User: How can an antibody grip a site where greasy side chains lie beside charged ones? The target is a transcription elongation factor from Pseudomonadota.

Target sequence: MIDKSHLRETMLALTEAELAQAHESYERFLAEARLDRSETVEKGQQAQAESAAELAHAFDDLEHKAEAKIEALKSLDFGPKTEVEPGAAVRFGDRFIVIGVSTNEFTCQGHSFVGVSPSAPIYTAIEGKVAGETCEFRGREIHIQEVF

Starting Fv: VH: EVQLQESGPSLVKPSQTLSLTCSVTGDSVTSNIWSWIRKFPGNKLEYMGYIKKSGSTYYHPSLKSRISITRDTSKNQYYLQLNSVTTEDTATYYCARDDGEYWGQGTSVTVSS VL: DIVLTQSPATLSVTPGDSVSLSCRASQSIEIALHWYQQKSHESPRLLIKYTFIRESGIPSRFSGSGSGTDFTLSINSVETEDFGMYFCQQDNSDPLTFGGGTKLEIK

A model of the two together, with the target as the first chain:
């Protein structure tokens, strides 16, 4: 039996690691984007600084997305579910998805999970379904074995 | 038991229209989503577009101005029309059920003067 | 457009070896990644749908894993019939796109 409180904690830890990595990268490239205005700036240094600024902006966006995921995870109801909705875990064979936020594949209590956003097309295809149902997305059949 | 077969010309001159037919047996052109996919020299695959169960279509943005996908429910066929072809349209063309489970054999089309 | 980058471009192995083929997406596609095999003079054949669901009739030596931007097709103990091209394909976002392919060939 899978303990959904451990599942939430694992997903939070993964997403907090994403946040920390994005923040570290942001700070690094922000520092590279800065030029010492008291010295002569060469054309190559300006181009490198501009490239670093673009990367810093990209990592700032990733940081904000990770923060939003953390808030979403904290607000989700991970209580038992009988149909596919946010906070549910859904089994397909020996693999699971969790509806909540996107994650990389991870292991929890000996089982493989992937977090999936409710905005993902795959969620739209399975939303509201129950264990034992077959549904389809773009003609491909999906057999839902468990929902919890 | 589902089978798809492409038919049409193997050689088309530049600026002409390429017209291909996919004949479907064992399934209905109104019961699934049906697509056209092409493979360029060098093994690059491009998803050209599809026709939905409703009859409405989706086309790749780069092709939208010159592609048309239609069907004939009485013949159980669907069609690709690609206008104003150039040598860059030389490829093997596949019809396929959009779930990826059934494909035609492919038909090689060369665009050359 | 979502770009799928497959690596390696060519993988030379002996029957019985186990191999992994990589597909990387330019942005997250969740689990909407599918794997195809295409042998010489044949049409593509769907192997794996939604990252890890084997299509009916596909041998258990094929398996898929990954999520988001990093995906792997694994072939456990390659058989002579497995040599050919392998493509990944995404349907998370239009336009639907394919990877550039990995050629699996005999050493």
């Amino acid at each position: 039996m899978i303990d959904k409180s451990h599942l939430r904690e694992t997903m939070l830890a993964l997403t907090e690691a994403e946040l920390a990595q994005a923040h570290e990268s942001y700070e690094r490239f922000l520092a590279e984007a800065r030029l010492d205005r008291s010295e002569t700036v060469e054309k190559g240094q300006q181009a490198q600084a501009e490239s670093a600024a673009e990367l810093a902006h990209a990592f700032d966006d990733l940081e904000h997305k990770a923060e939003a995921k953390i808030e979403a995870l904290k607000s989700l109801d991970f209580g038992p579910k009988t149909e596919v909705e946010p906070g549910a875990a859904v089994r397909f064979g020996d693999r699971f998805i969790v509806i909540g936020v996107s994650t990389n594949e991870f292991t929890c209590q000996g089982h493989s999970f992937v977090g999936v956003s409710p905005s993902a097309p795959i969620y739209t295809a399975i939303e509201g379904k129950v264990a034992g149902e077959t549904c389809e997305f773009r003609g491909r059949e999906i057999h839902i074995q468990e929902v919890f | 038991e589902v089978q798809l077969q492409e038919s049409g010309p193997s050689l088309v001159k530049p600026s002409q229209t390429l017209s291909l037919t996919c004949s479907v047996t064992g399934d209905s052109v109104t019961s699934n989503i049906w697509s056209w996919i092409r493979k360029f020299p060098g093994n690059k695959l491009e998803y050209m577009g599809y026709i939905k169960k409703s009859g409405s279509t989706y086309y790749h943005p780069s092709l939208k101005s010159r592609i048309s996908i239609t069907r004939d429910t009485s013949k159980n066929q669907y069609y690709l029309q690609l206008n104003s072809v150039t040598t860059e349209d030389t490829a093997t063309y596949y019809c396929a059920r959009d779930d990826g489970e059934y494909w035609g054999q492919g038909t090689s089309v060369t665009v050359s003067s | 457009d979502i770009v799928l980058t497959q690596s390696p471009a060519t993988l030379s192995v002996t029957p019985g070896d186990s191999v992994s083929l990589s597909c990387r997406a330019s942005q997250s596609i969740e689990i909407a990644l599918h794997w195809y095999q295409q042998k010489s003079h044949e049409s593509p054949r769907l192997l794996i749908k939604y990252t890890f669901i084997r299509e009916s009739g596909i041998p258990s030596r094929f398996s898929g894993s990954g999520s988001g931007t990093d995906f792997t097709l694994s072939i456990n103990s390659v058989e002579t019939e497995d040599f050919g091209m392998y493509f990944c394909q995404q349907d998370n976002s239009d336009p639907l796109t394919f990877g550039g392919g990995t050629k699996l060939e005999i050493k």

Reply: It has to cover nonpolar surface while giving buried charges a partner. Here the light chain meets the target's Phe92, Val114, Ile122 and Phe137, and both chains meet its Arg138 and Arg140. All structures and outcomes here are computed predictions, not measurements. Numbering is sequential along each chain, and residues without a chain label are the target's. Each step modifies the template, the best design so far.

User: What does light-chain phenylalanine 52 to tryptophan do?

Reply: It is predicted to improve binding greatly. Phenylalanine rests against Phe92 and Arg95. Tryptophan keeps both, reaches Ile97 and Val114, and hydrogen-bonds to the Phe92 backbone, while light-chain Tyr50 also gains contact with Phe92. The larger ring, with its NH donor, probably fits this patch more fully. This becomes the template.

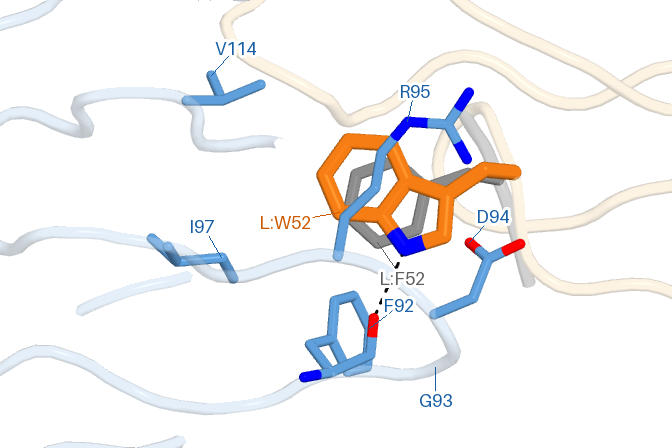
Light-chain phenylalanine 52 (gray) to tryptophan (orange), with target Phe92, Arg95, Ile97 and Val114 in blue. Only one of the repeated predictions is pictured each time, with dashes for its possible hydrogen bonds; the text counts only contacts that most of the models share.

User: And light-chain glutamate 30 to glycine, with light-chain tryptophan 52 to phenylalanine?

Reply: Computed binding drops sharply, so the template stays. No reliable pose emerges. The pair undoes the previous gain and removes a glutamate that hydrogen-bonds to Ser102 and touches Ala120, but glycine's share of the damage is unknown.

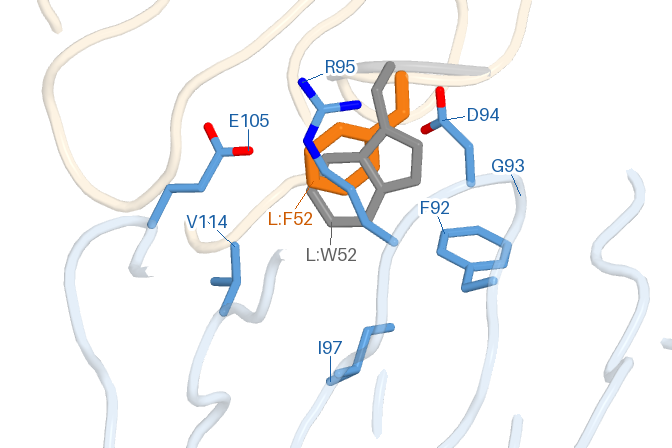
Light-chain tryptophan 52 to phenylalanine, overlaid on the template's pose near Phe92, Arg95 and Ile97.

User: What about heavy-chain tyrosine 50 to glutamine and heavy-chain lysine 53 to arginine?

Reply: The calculation favors this pair, and both enter the template. Glutamine gives up tyrosine's hydrogen bond and packing with Arg138. Arginine, however, forms a salt bridge with Glu136, which lysine only grazes. The bridge may outweigh the loss, though this step cannot separate the swaps.

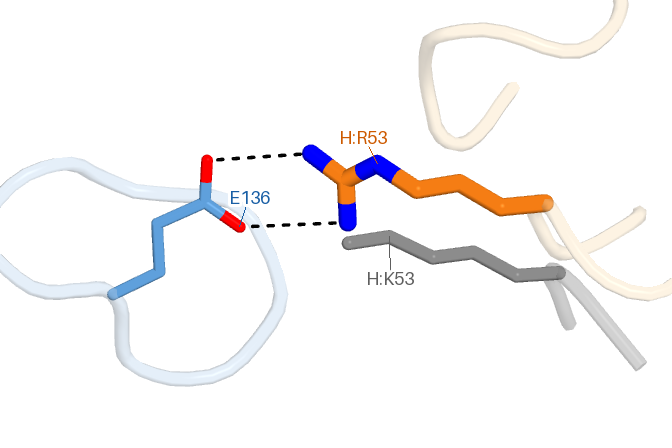
Heavy-chain lysine 53 to arginine, beside Glu136.

User: Light-chain alanine 32 to threonine, plus light-chain leucine 96 to isoleucine?

Reply: Together they are predicted to be advantageous, and both carry forward. Alanine scarcely reaches Phe137, whereas threonine sits against it and Ile122. Isoleucine, like leucine, only brushes Arg138, and light-chain Lys49 picks up contact with Arg140. Threonine plausibly fills a small gap, but neither swap is tested alone.

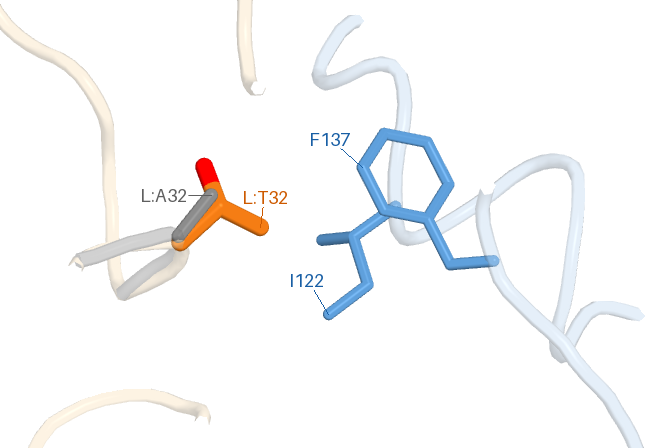
Light-chain alanine 32 to threonine, with Ile122 and Phe137.

User: How does light-chain threonine 32 to glutamate fare?

Reply: It is predicted to be very damaging, so threonine stays. Glutamate touches Pro121 and Ile122 and hydrogen-bonds to the latter's backbone, but leaves Phe137. Light-chain Tyr50 loses its Phe137 packing and its bonds to the Phe137 and Arg140 backbones. New heavy-chain contacts with Arg138 and Gly139 do not compensate. A longer, charged side chain seems to unsettle this nonpolar patch.

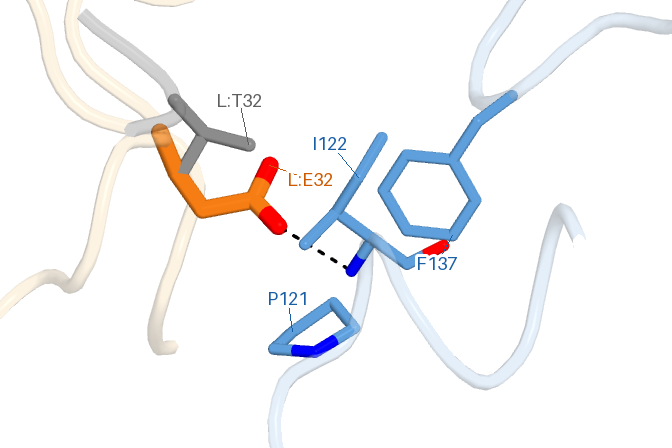
Light-chain threonine 32 to glutamate, near Pro121, Ile122 and Phe137.

User: What of light-chain glutamate 30 to histidine with light-chain isoleucine 96 to aspartate?

Reply: The calculation strongly disfavors them, and neither is kept. The complex cannot be placed with confidence. Losing glutamate's bond to Ser102 might matter, as might adding a charge where isoleucine skims Arg138.

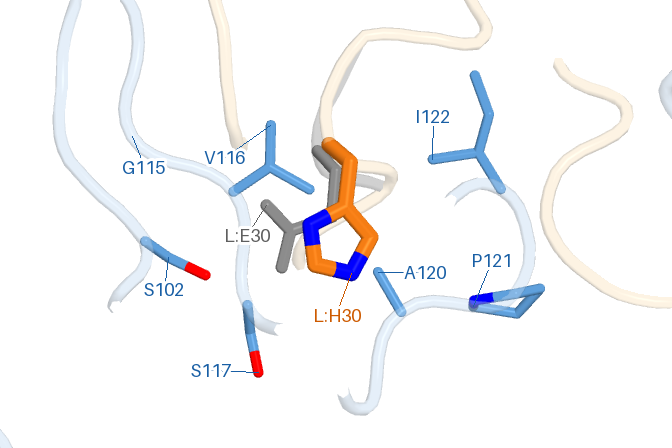
Light-chain glutamate 30 to histidine, overlaid on the template's pose near Ser102 and Ala120.

User: And heavy-chain glycine 100 to aspartate?

Reply: Computed binding goes down, and glycine remains. Aspartate makes a salt bridge with Arg140, which glycine hardly meets, so the contacts do not explain the result. Perhaps the loop needs glycine's flexibility, or stripping water from the carboxylate costs too much.

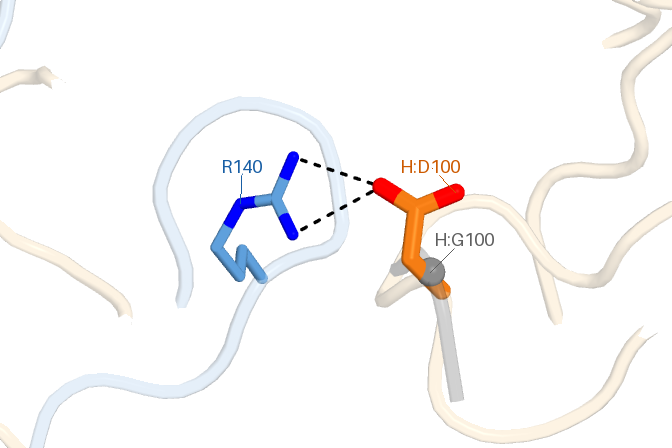
Heavy-chain glycine 100 to aspartate, beside Arg140.

User: Light-chain glutamate 30 to tyrosine, together with light-chain threonine 32 to tryptophan?

Reply: This step is predicted to impair binding severely and is dropped. There is no dependable structure to inspect. Tyrosine replaces the acid that bonds to Ser102, and tryptophan may be too large for threonine's place against Ile122 and Phe137.

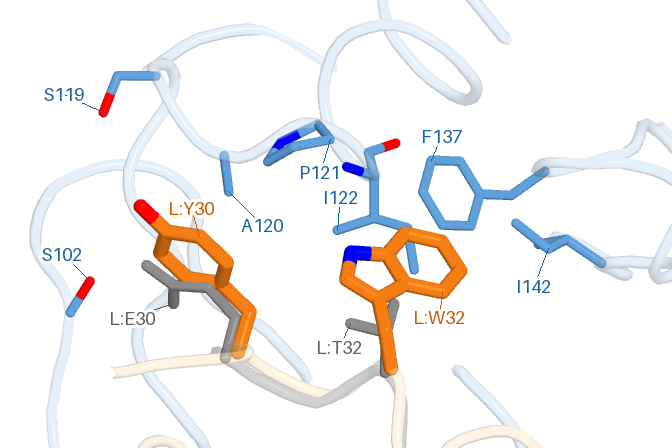
Light-chain glutamate 30 to tyrosine and threonine 32 to tryptophan, overlaid on the template's pose near Ser102, Ile122 and Phe137.

User: What happens with light-chain histidine 34 to aspartate and light-chain asparagine 92 to isoleucine?

Reply: Computed binding falls steeply, leaving the template unchanged. Histidine's hydrogen bond and packing with Arg140 become a salt bridge, and isoleucine makes only glancing contact with Pro121, where asparagine rests. Light-chain Glu30 also loses its Ser102 bond, and light-chain Thr32 leaves Ile122 and Phe137. The new charge pair apparently cannot repay these wider losses.

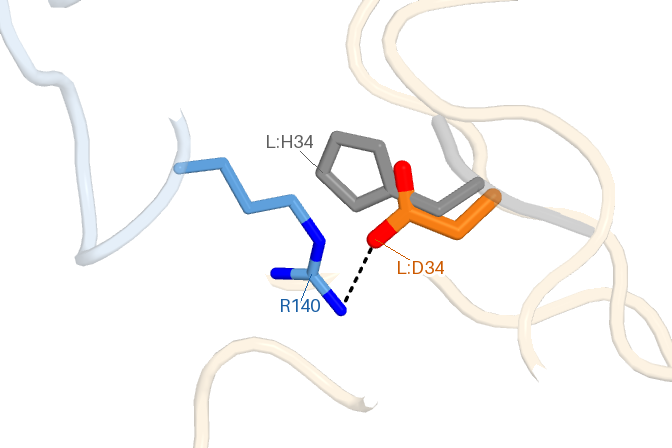
Light-chain histidine 34 to aspartate, next to Arg140.

User: Heavy-chain arginine 53 to phenylalanine, with light-chain aspartate 94 to methionine?

Reply: They are predicted to be tolerated, with no clear gain, so the template stands. The salt bridges to Glu136 and Arg138 both disappear. Phenylalanine finds no lasting partner, but methionine lies against Arg138, and light-chain Asn92 adds a backbone hydrogen bond to that residue. Gains and losses may cancel.

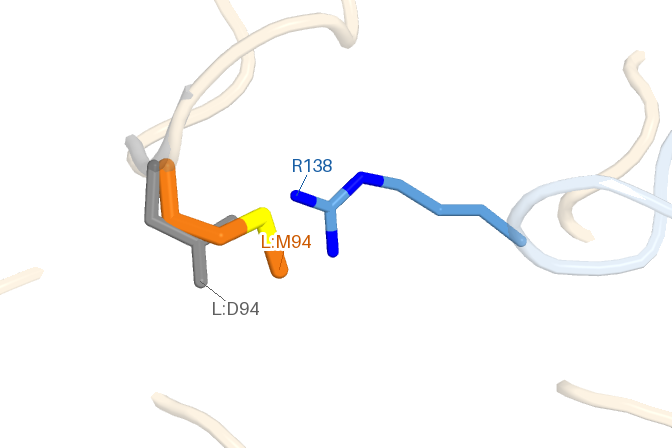
Light-chain aspartate 94 to methionine, beside Arg138.

User: And heavy-chain arginine 53 to tyrosine?

Reply: Computed binding is about level, and arginine is retained. A hydrogen bond to Glu136 replaces the salt bridge, suggesting that this contact does not require a positive charge.

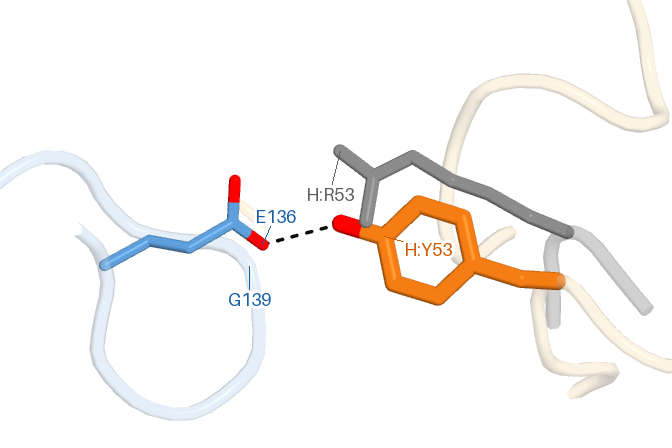
Heavy-chain arginine 53 to tyrosine, with Glu136 and Gly139.

User: What about light-chain tyrosine 50 to arginine and light-chain asparagine 92 to valine?

Reply: The pair is predicted to be highly damaging and is set aside. Its pose is uncertain. In the template, tyrosine touches Phe92, Ile122, Phe137, Arg140 and Ile142 and bonds to the target backbone, while asparagine meets Pro121. Arginine probably suits that greasy pocket beside Arg140 poorly, though valine may contribute.

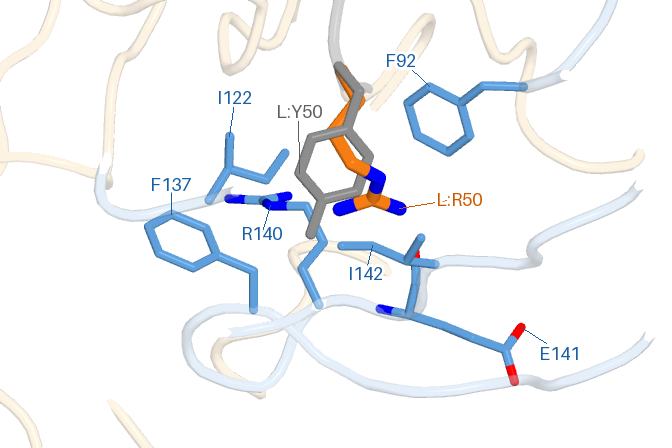
Light-chain tyrosine 50 to arginine, overlaid on the template's pose among Phe92, Ile122, Phe137 and Arg140.

User: Light-chain asparagine 92 to phenylalanine, plus light-chain isoleucine 96 to tryptophan?

Reply: These are heavily disfavored by the calculation, and the template holds. Phenylalanine adds Ala120 to the Pro121 contact, and tryptophan meets Arg138 more fully than isoleucine. Yet heavy-chain Asp99 loses its backbone bond to Arg140, and light-chain Thr32 parts from Ile122 and Phe137. The added bulk may wedge the surfaces apart.

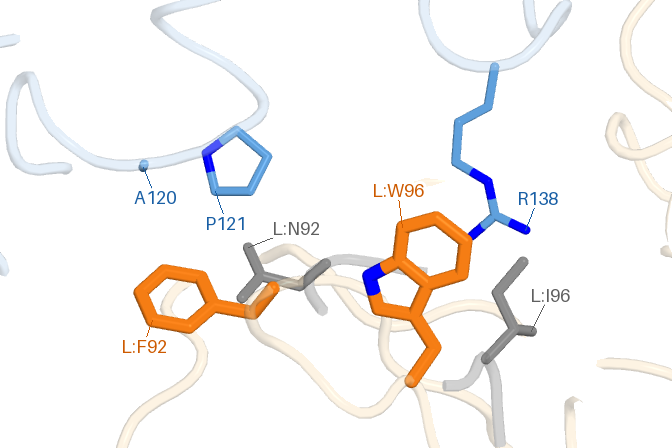
Light-chain asparagine 92 to phenylalanine and isoleucine 96 to tryptophan, with Ala120, Pro121 and Arg138.

User: How about light-chain lysine 49 to arginine?

Reply: Computed binding hardly moves, so lysine stays. At this framework position, arginine keeps the hydrogen bond to the Glu141 backbone but not the packing against Arg140. Either long donor seems adequate.

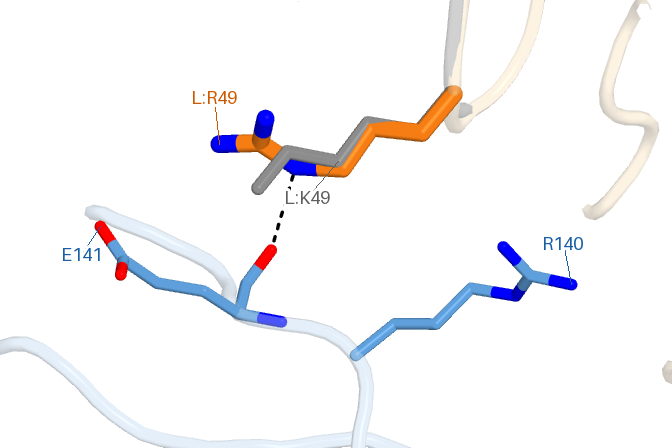
Light-chain lysine 49 to arginine, near Arg140 and Glu141.

User: Heavy-chain glycine 100 to leucine, with light-chain tryptophan 52 to lysine?

Reply: They are predicted to impair binding greatly, and neither carries forward. Leucine, like glycine, only skirts Arg140. Lysine keeps Arg95 and forms a salt bridge with Glu105, but abandons tryptophan's contacts with Phe92, Ile97 and Val114. Light-chain Lys49 and Tyr50 also lose bonds to the target backbone. Removing the ring is a likely cause, although replacing glycine may cost something too.

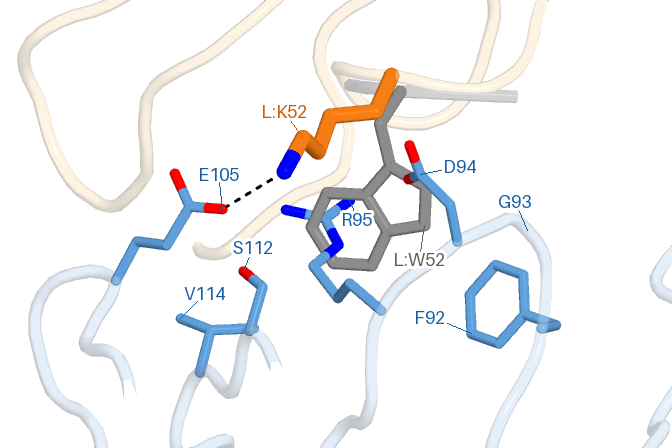
Light-chain tryptophan 52 to lysine, among Phe92, Arg95, Glu105 and Val114.

User: And light-chain isoleucine 31 to methionine with light-chain threonine 32 to tyrosine?

Reply: Computed binding goes far down, so the template is kept. No trustworthy pose results. Isoleucine covers Phe92, Val114 and Ile122, and threonine covers Ile122 and Phe137. Longer replacements may overfill space that suits compact, branched side chains.

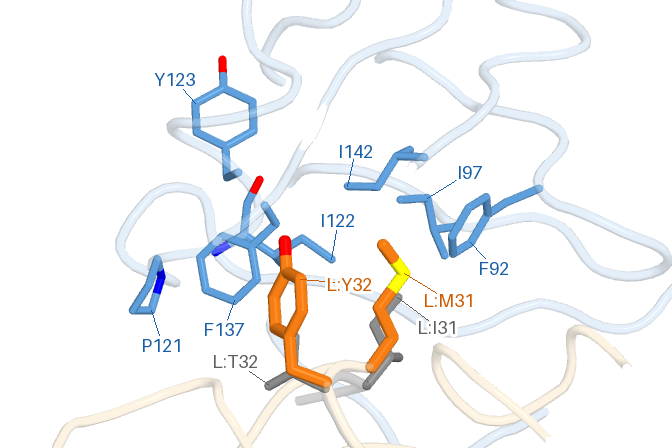
Light-chain isoleucine 31 to methionine and threonine 32 to tyrosine, overlaid on the template's pose near Phe92, Ile122 and Phe137.

User: What does heavy-chain aspartate 98 to glutamine do?

Reply: It is predicted to be tolerated, with little change, and is not adopted. Although aspartate pairs with Arg138 in the starting design, in the template it only grazes Arg138 and Arg140, as does glutamine. Light-chain Asp91 loses its packing with Arg138, apparently at little cost.

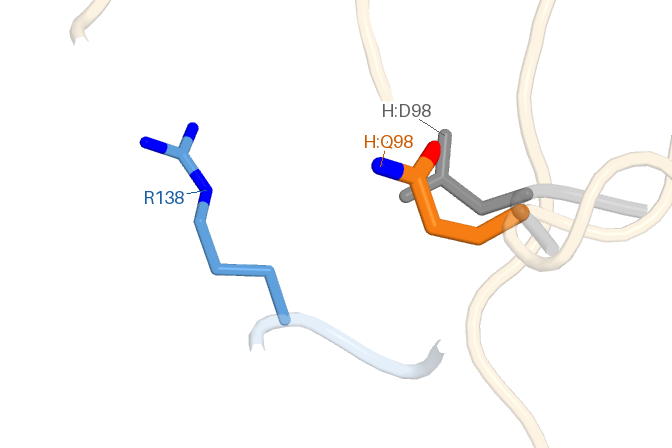
Heavy-chain aspartate 98 to glutamine, beside Arg138.

User: Which design comes out best overall?

Reply: The template from the fourth step, whose predicted binding is far better than the start's. It carries heavy-chain Gln50 and Arg53 and light-chain Thr32, Trp52 and Ile96, and its interface is modelled with confidence.

Final Fv: VH: EVQLQESGPSLVKPSQTLSLTCSVTGDSVTSNIWSWIRKFPGNKLEYMGQIKRSGSTYYHPSLKSRISITRDTSKNQYYLQLNSVTTEDTATYYCARDDGEYWGQGTSVTVSS VL: DIVLTQSPATLSVTPGDSVSLSCRASQSIEITLHWYQQKSHESPRLLIKYTWIRESGIPSRFSGSGSGTDFTLSINSVETEDFGMYFCQQDNSDPITFGGGTKLEIK

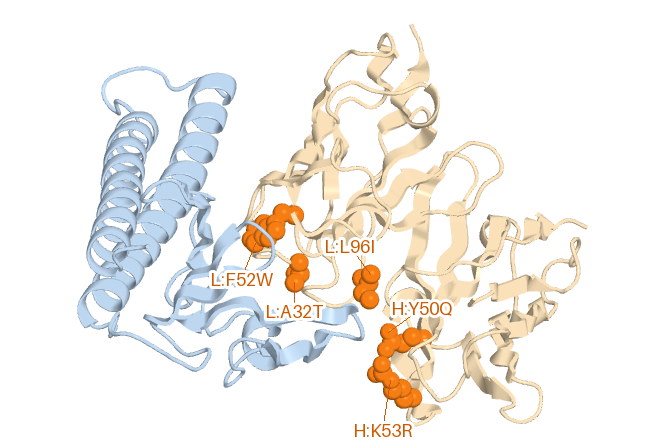
The final complex, with the target pale blue, the binder pale orange and the changed side chains as orange spheres.

User: So what does this target want from a binder?

Reply: The predictions favor an interface led by the light chain. Aromatic light-chain Tyr50 and Trp52 cover nonpolar surface while bonding to the target backbone, and tryptophan is the only gain isolated by a single swap. Beside them, compact light-chain Ile31 and Thr32 fit around Ile122. Light-chain Glu30 seems worth keeping, though it only ever changes alongside another residue.

The favored design holds Arg140 with polar light-chain His34, Tyr36, Gln89 and Asp91 and the backbone of heavy-chain Asp99. There is more latitude at heavy-chain 53 (arginine or tyrosine), heavy-chain 98 (aspartate or glutamine) and light-chain 49 (lysine or arginine).

The calculation disfavors acids at light-chain 32 and heavy-chain 100, along with combinations that put large rings at light-chain 32, 92 and 96 or positive charges at light-chain 50 and 52. An added salt bridge is no predicted bargain when existing packing and backbone hydrogen bonds are lost with it.